# A nanobody against Clostridium thioredoxin

An aspartate on a β-strand sits in the middle of this site on Clostridium thioredoxin, with hydrophobic side chains on one side and the C-terminal helix on the other. The binder is a nanobody (VHH), numbered sequentially along its chain. All structures here are computer predictions, and every outcome is calculated from the modelled interface rather than measured.

Target: MVKDIFDSNFKEEVLECDKPVVVEFFATWCPHCKALAPVLEKVSEETEGVKFVRMDIDQNLESVRRFNIESTPTLIIFENGEIVDANIGFLPRRQLVDFIQANI

Starting nanobody: QVQLVESGGGSVQAGGSLRLSCAASGYSISDYQMAWFRQAPGKGDERVAVIRVKVGRTNYADSVKGRFTISQDNAKNTVYLQMNSLKPEDTALYYCASKKVTASGIITENWGQGTQVTVSS

Co-folded model of the target and the binder:
Amino acid sequence: MVKDIFDSNFKEEVLECDKPVVVEFFATWCPHCKALAPVLEKVSEETEGVKFVRMDIDQNLESVRRFNIESTPTLIIFENGEIVDANIGFLPRRQLVDFIQANI
Amino acid sequence: QVQLVESGGGSVQAGGSLRLSCAASGYSISDYQMAWFRQAPGKGDERVAVIRVKVGRTNYADSVKGRFTISQDNAKNTVYLQMNSLKPEDTALYYCASKKVTASGIITENWGQGTQVTVSS
Repeated sequence: MVKDIFDSNFKEEVLECDKPVVVEFFATWCPHCKALAPVLEKVSEETEGVKFVRMDIDQNLESVRRFNIESTPTLIIFENGEIVDANIGFLPRRQLVDFIQANI
Repeated sequence: QVQLVESGGGSVQAGGSLRLSCAASGYSISDYQMAWFRQAPGKGDERVAVIRVKVGRTNYADSVKGRFTISQDNAKNTVYLQMNSLKPEDTALYYCASKKVTASGIITENWGQGTQVTVSS
């Protein structure tokens, strides 16, 4: 299950997490985000030791500004409170798995 | 100027070994993720190995696990790919890439031009 998070709990959910965290920045109106959602959900169920969350860009302007989110979907991987990788745009399943595995 | 230069390619018999080098200039690899890709005729690009230089964490494609080893020498600003037990299907253009994402989410990527590896039976 990919949990929705917000600017108000970003620190607790992402920066203070003791596991790597994959954050998807998405929009409800974005076709590529809609296409990514089932892929990301499936991968989240199959990947142990990694936390998956998502942030609606229309509701989380602080994070959008902080991380220079200019398009959706954008994936950012955090570990120990720091950005370790990012990807802009849609990823099919194999490429999404490769992206995550490079960083865990 | 920023540059990645691969070396160490060549021809080898099946079962043999080669060691590829990827030397970076114009920047330090210490904050980068470094990867080896290969492109075989009639196939898309495959990422065969990746190392996160800061922590030394590695990952490999299933097709090369147990045979290939990625490593780093930060003093020489270089990553290596040790390729053992080579097979004809390992024949490809091998190239390295570096990727860094800043604290503000800005992505920086660099790509080498590649070195040819040919494995004969």

The aspartate is target D85, initially met by binder Q33 and K99. Each step modifies the running best and is compared with it.

## CDR3 and the edge of CDR2

Step 1 swaps I to M at position 107 in CDR3, where isoleucine packs against target A86 and I88. This is expected to hurt. Methionine keeps the same partners, and binder R57 gains a hydrogen bond to the backbone of target I104, so the contacts don't explain the setback.

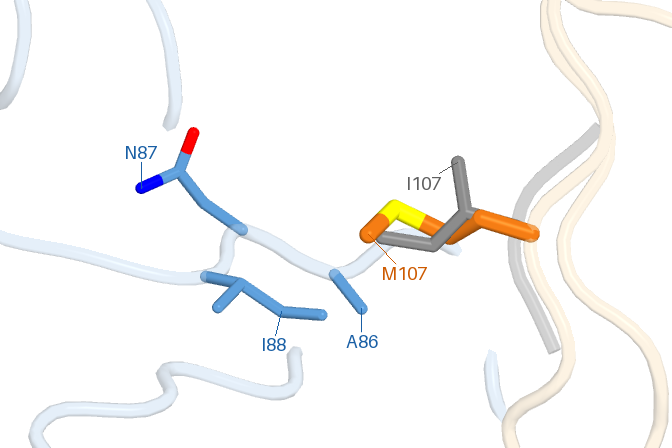
I107M near target A86, N87 and I88, with the old side chain gray, the new one orange and target residues blue. Here and below, any dashes link polar atoms that lie close in one sampled model; the text goes by what most predictions agree on, which may be fewer bonds.

Step 2 tries R to Y at position 57 in CDR2. The arginine forms a salt bridge with target E79 and rests against target I104. The swap is expected to hurt badly. No reliable binding arrangement emerges, perhaps because a neutral ring replaces a flexible positive chain beside an acid.

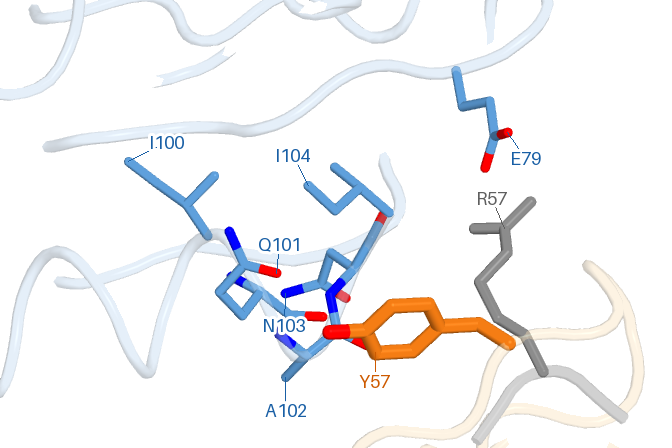
R57Y laid onto the earlier pose, near target E79 and I104.

Step 3 combines S to L at position 104 with I to V at position 106. The serine's backbone hydrogen-bonds to target N68, which the isoleucine only grazes. Together they are expected to hurt. Leucine merely brushes target F67 and valine finds no lasting partner, suggesting that neither adds useful packing.

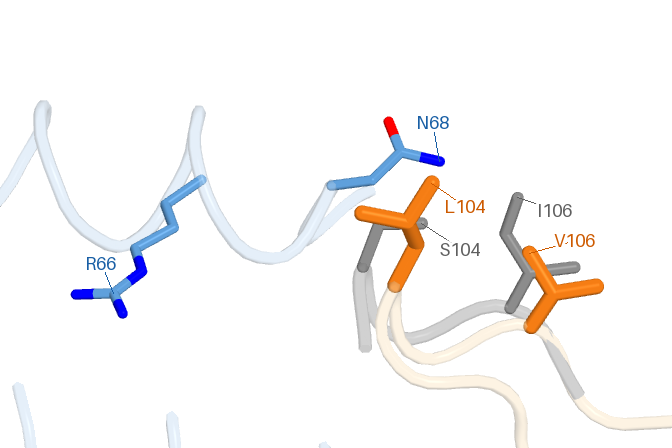
S104L and I106V beside target R66 and N68.

Step 4 makes A to S at position 103 and S to N at position 104. The alanine lightly touches target F67 and I83, and the serine has its backbone bond to N68. The pair is expected to help and becomes the running best. Binder S103 keeps the same light contacts, while N104 skims target R66, F67 and N68 without the hydrogen bond. Polar residues may suit this rim, but the contacts give no clear explanation.

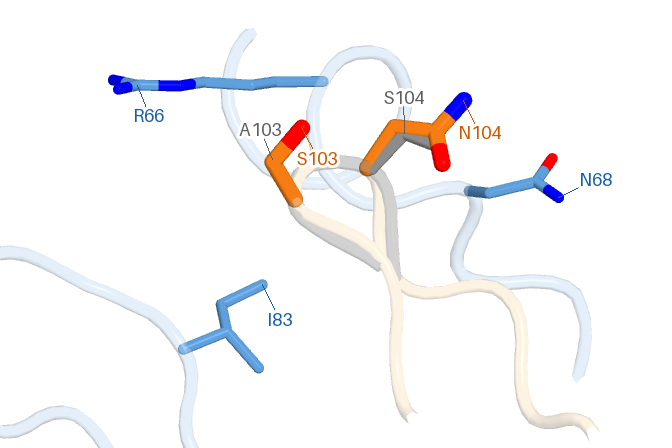
A103S and S104N near target R66, N68 and I83.

Step 5 pairs S to L at position 103, which grazes target F67 and I83, with I to P at position 107, which packs on A86 and I88. The combination is expected to hurt severely. The model cannot place the binder confidently. Proline may distort CDR3, though leucine could also be responsible.

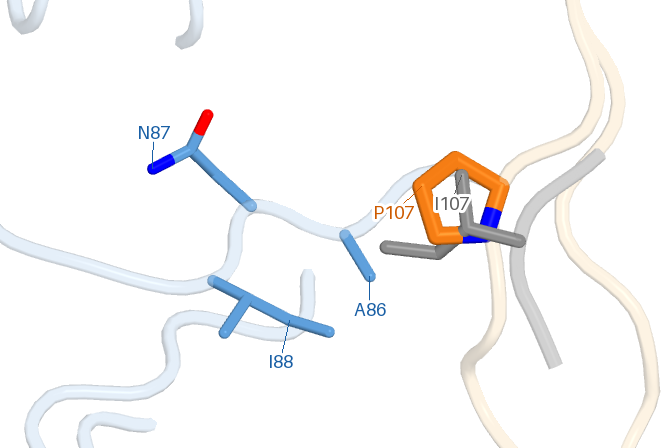
I107P beside target A86, N87 and I88.

## The central strand and its flanks

Step 6 swaps Q to D at position 33 in CDR1, where glutamine hydrogen-bonds to target D85 and N103. The change is expected to hurt. It puts a negative charge close to D85, probably causing repulsion, and binder R52 stops packing on target V84.

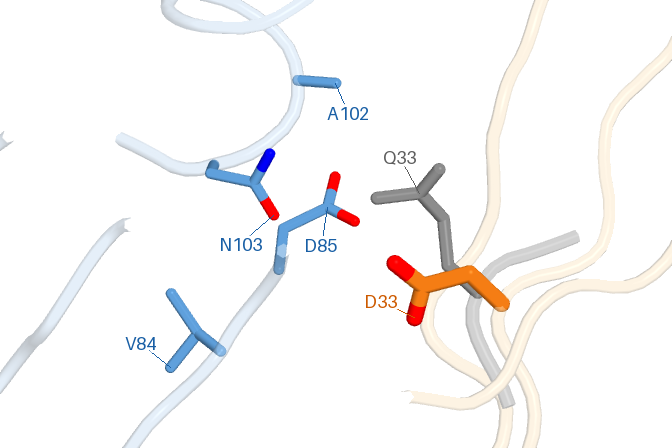
Q33D near target V84, D85, A102 and N103.

Step 7 brings G to R at position 105 and I to A at position 107. The glycine barely reaches target F67 and I83, while the isoleucine lies against A86 and I88. These swaps are expected to hurt greatly. The docking becomes uncertain, plausibly because a bulky charge faces hydrophobic residues, because alanine offers less packing, or both.

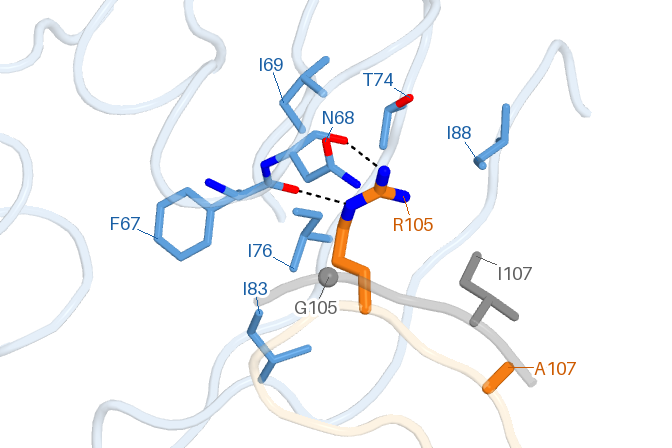
G105R and I107A near target F67, I76, I83 and I88.

Step 8 makes N to D at position 59 in CDR2 and G to V at position 105. The asparagine packs on target Q101 and hydrogen-bonds to its backbone; the glycine skims F67 and I83. This pair is expected to help and joins the running best. Binder D59 keeps only the packing, while V105 settles against target F67 and I76. Elsewhere, binder Q33 loses its bond to target N103, and binder R52 and V101 stop packing on target V84 and I83, respectively. Valine filling a hydrophobic patch is a plausible reason for the gain, but neither swap is tested alone.

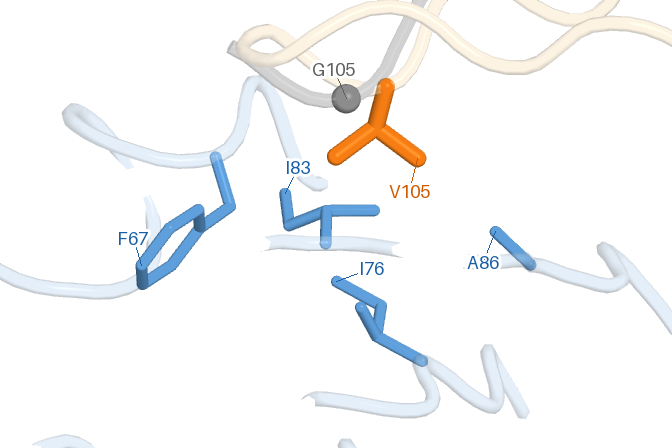
G105V among target F67, I76, I83 and A86.

## CDR2, CDR1 and the target's C-terminal end

Step 9 combines R to Y at position 57 with S to K at position 103. The arginine pairs with target E79, packs on target I104 and now bonds to its backbone; the serine grazes F67 and I83. The pair is expected to hurt substantially. No dependable complex is predicted, as with tyrosine alone in step 2, so lysine's role is unknown.

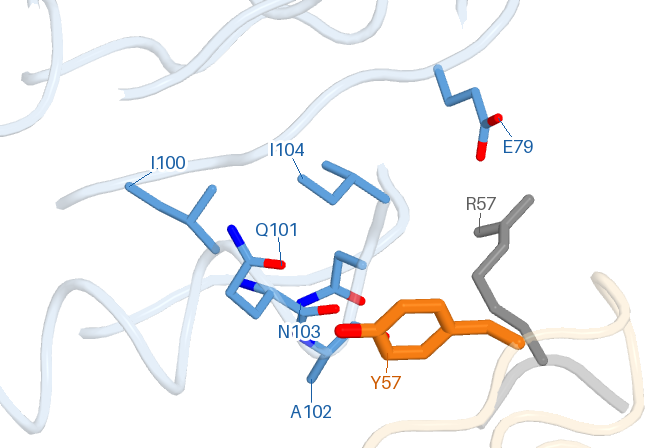
R57Y laid onto the earlier pose, beside target E79, N103 and I104.

Step 10 tries R to Y at position 52 and R to P at position 57, both in CDR2. R52 forms a salt bridge with target D85 and hydrogen-bonds to target N103 and the V84 backbone, while R57 holds E79 and I104. Replacing both is expected to hurt badly. The binder has no settled placement, probably reflecting the removal of positive charges from beside the target's acids.

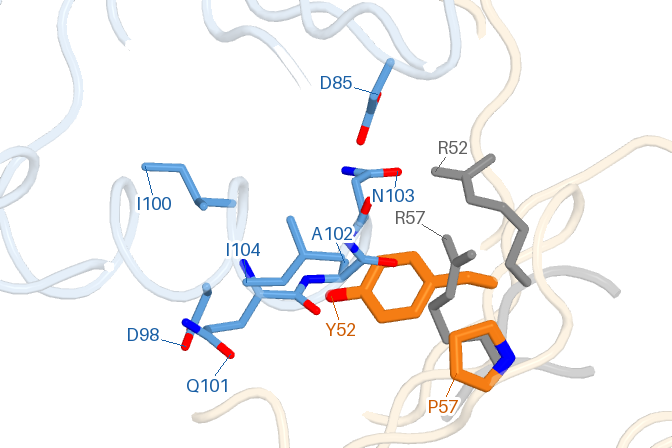
R52Y and R57P laid onto the earlier pose, near target D85, N103 and I104.

Step 11 makes R to E at position 57, again the partner of target E79 and I104, and S to G at position 103, lightly touching F67 and I83. This is expected to hurt sharply. The predicted arrangement is unreliable. Glutamate would likely repel E79, although glycine may also loosen CDR3.

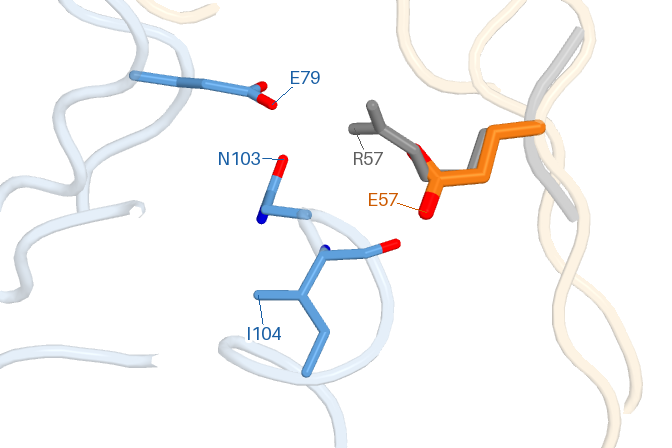
R57E laid onto the earlier pose, near target E79, N103 and I104.

Step 12 swaps Q to H at position 33, where glutamine now hydrogen-bonds only to target D85. Histidine is expected to help and is carried forward in the running best. It packs against target D85 and N103 and hydrogen-bonds to N103, suggesting that a polar ring fits well between them. Binder R52 shifts to a salt bridge with target E79, giving up its hydrogen bonds to V84 and N103, and R57 loses its bond to the I104 backbone.

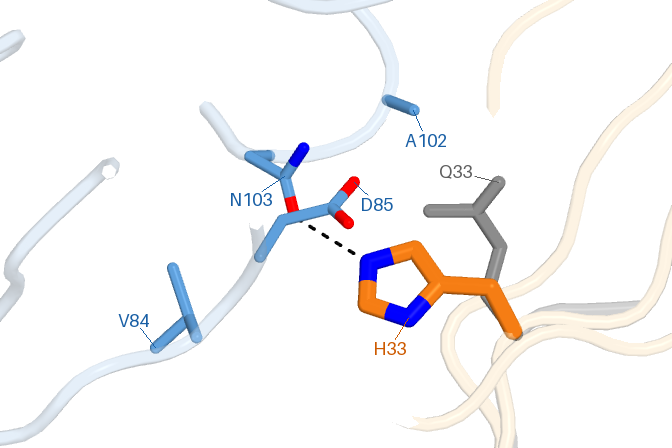
Q33H beside target V84, D85, A102 and N103.

## CDR2 facing target E79

Step 13 pairs R to Y at position 52, now bridged to target E79, with D to P at position 59, which rests on target Q101. The swaps are expected to hurt heavily. Tyrosine packs on target V84 and proline on A102. Binder H33 bonds to the V84 backbone but stops packing on target N103, while binder V55 and K99 gain packing on V84 and D85, respectively. These additions apparently cannot offset the lost charge pairing or any strain from proline.

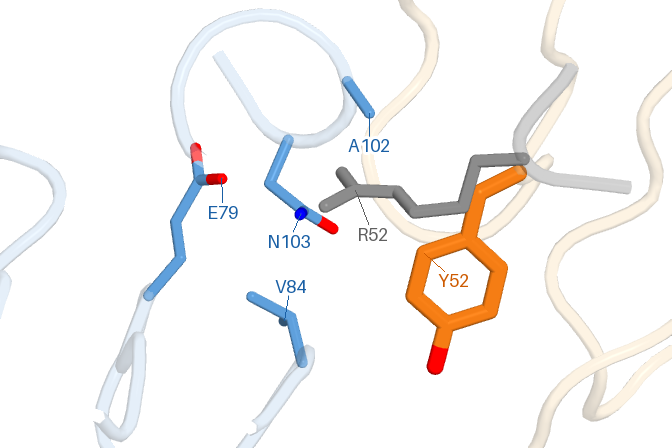
R52Y near target E79, V84, A102 and N103.

Step 14 returns to R to Y at position 57, where arginine's salt bridge to target E79 is its remaining contact. The swap is expected to hurt badly. Again no trustworthy placement results, so binder R52 seems unable to cover for this residue.

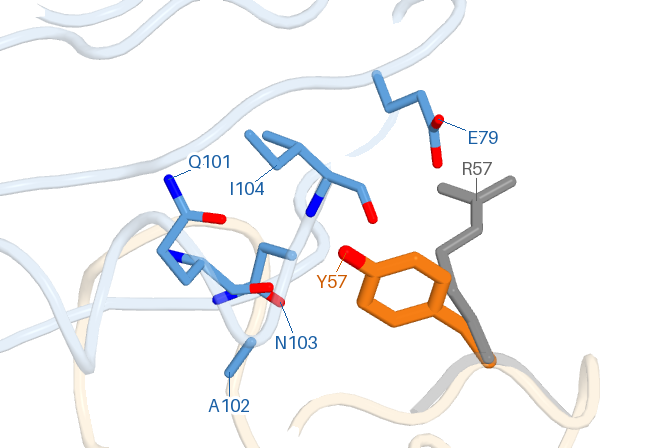
R57Y laid onto the earlier pose, near target E79 and Q101 to I104.

Step 15 isolates R to Y at position 52, the other partner of target E79. On its own, it is expected to hurt severely. The binder's position becomes uncertain, suggesting that tyrosine could account for the setback in step 13 without proline.

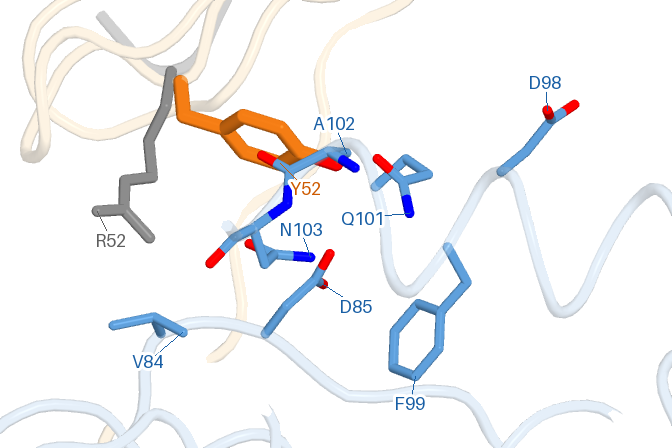
R52Y laid onto the earlier pose, near target V84, D85, A102 and N103.

Step 16 tries R to L at position 52, replacing the same E79 partner. Leucine is expected to hurt greatly. It only brushes target A102 and N103. Binder R57 regains its bond to the target I104 backbone, but H33 loses its packing on N103. Since both tyrosine and leucine fare poorly, the missing charge is the likely common cause.

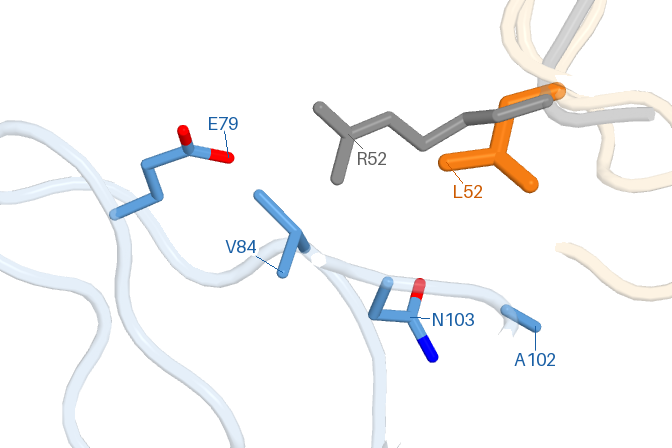
R52L near target E79, V84, A102 and N103.

Step 17 swaps R to K at position 57, where arginine pairs with target E79. This is expected to make little difference, and the running best keeps arginine. Lysine only grazes target I104 and forms no salt bridge, so a flexible positive chain here may matter more than that particular bridge.

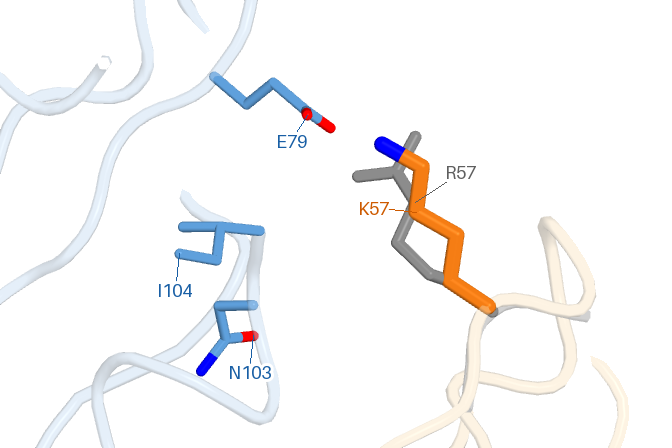
R57K beside target E79, N103 and I104.

## The whole interface

The best design overall comes from step 12 and carries Q33H, N59D, A103S, S104N and G105V. It is expected to bind far better than the start, and its modelled interface is confident.

Final nanobody: QVQLVESGGGSVQAGGSLRLSCAASGYSISDYHMAWFRQAPGKGDERVAVIRVKVGRTDYADSVKGRFTISQDNAKNTVYLQMNSLKPEDTALYYCASKKVTSNVIITENWGQGTQVTVSS

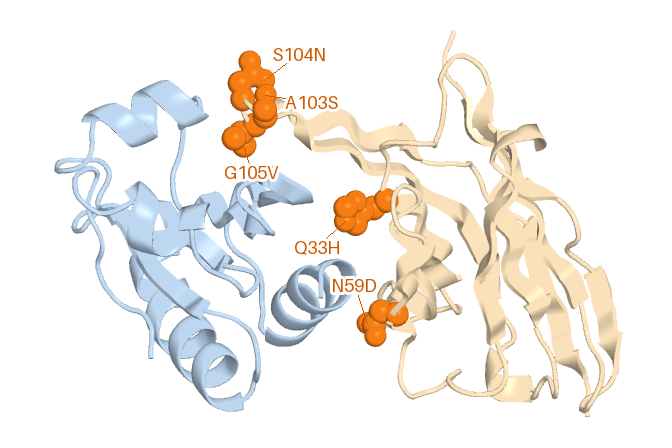
The final complex, with the target pale blue, the binder pale orange and side chains that differ from the start as orange spheres.

The predictions favor positive charge facing target E79: arginine at binder position 52, and arginine or lysine at 57. Around target D85, they favor histidine at 33 alongside K99, which forms a salt bridge with D85 and bonds to the A86 backbone.

Along the strands, they favor branched hydrophobic residues: binder V101 on target D85 and A86, I107 on A86 and I88, and V105 on F67 and I76. Against the helix, binder framework residue R47 meets target D98, V50 meets A102, and D59 meets Q101. Binder R47, V50, K99 and V101 are never varied, and the support for D59, V105 and the polar S103 and N104 comes only from paired swaps.

The predictions argue against an acid at binder position 33, tyrosine or leucine at 52, tyrosine at 57 and methionine at 107. Proline in these loops, glutamate at 57, arginine at 105 and alanine at 107 also look risky, though each appears only alongside another swap.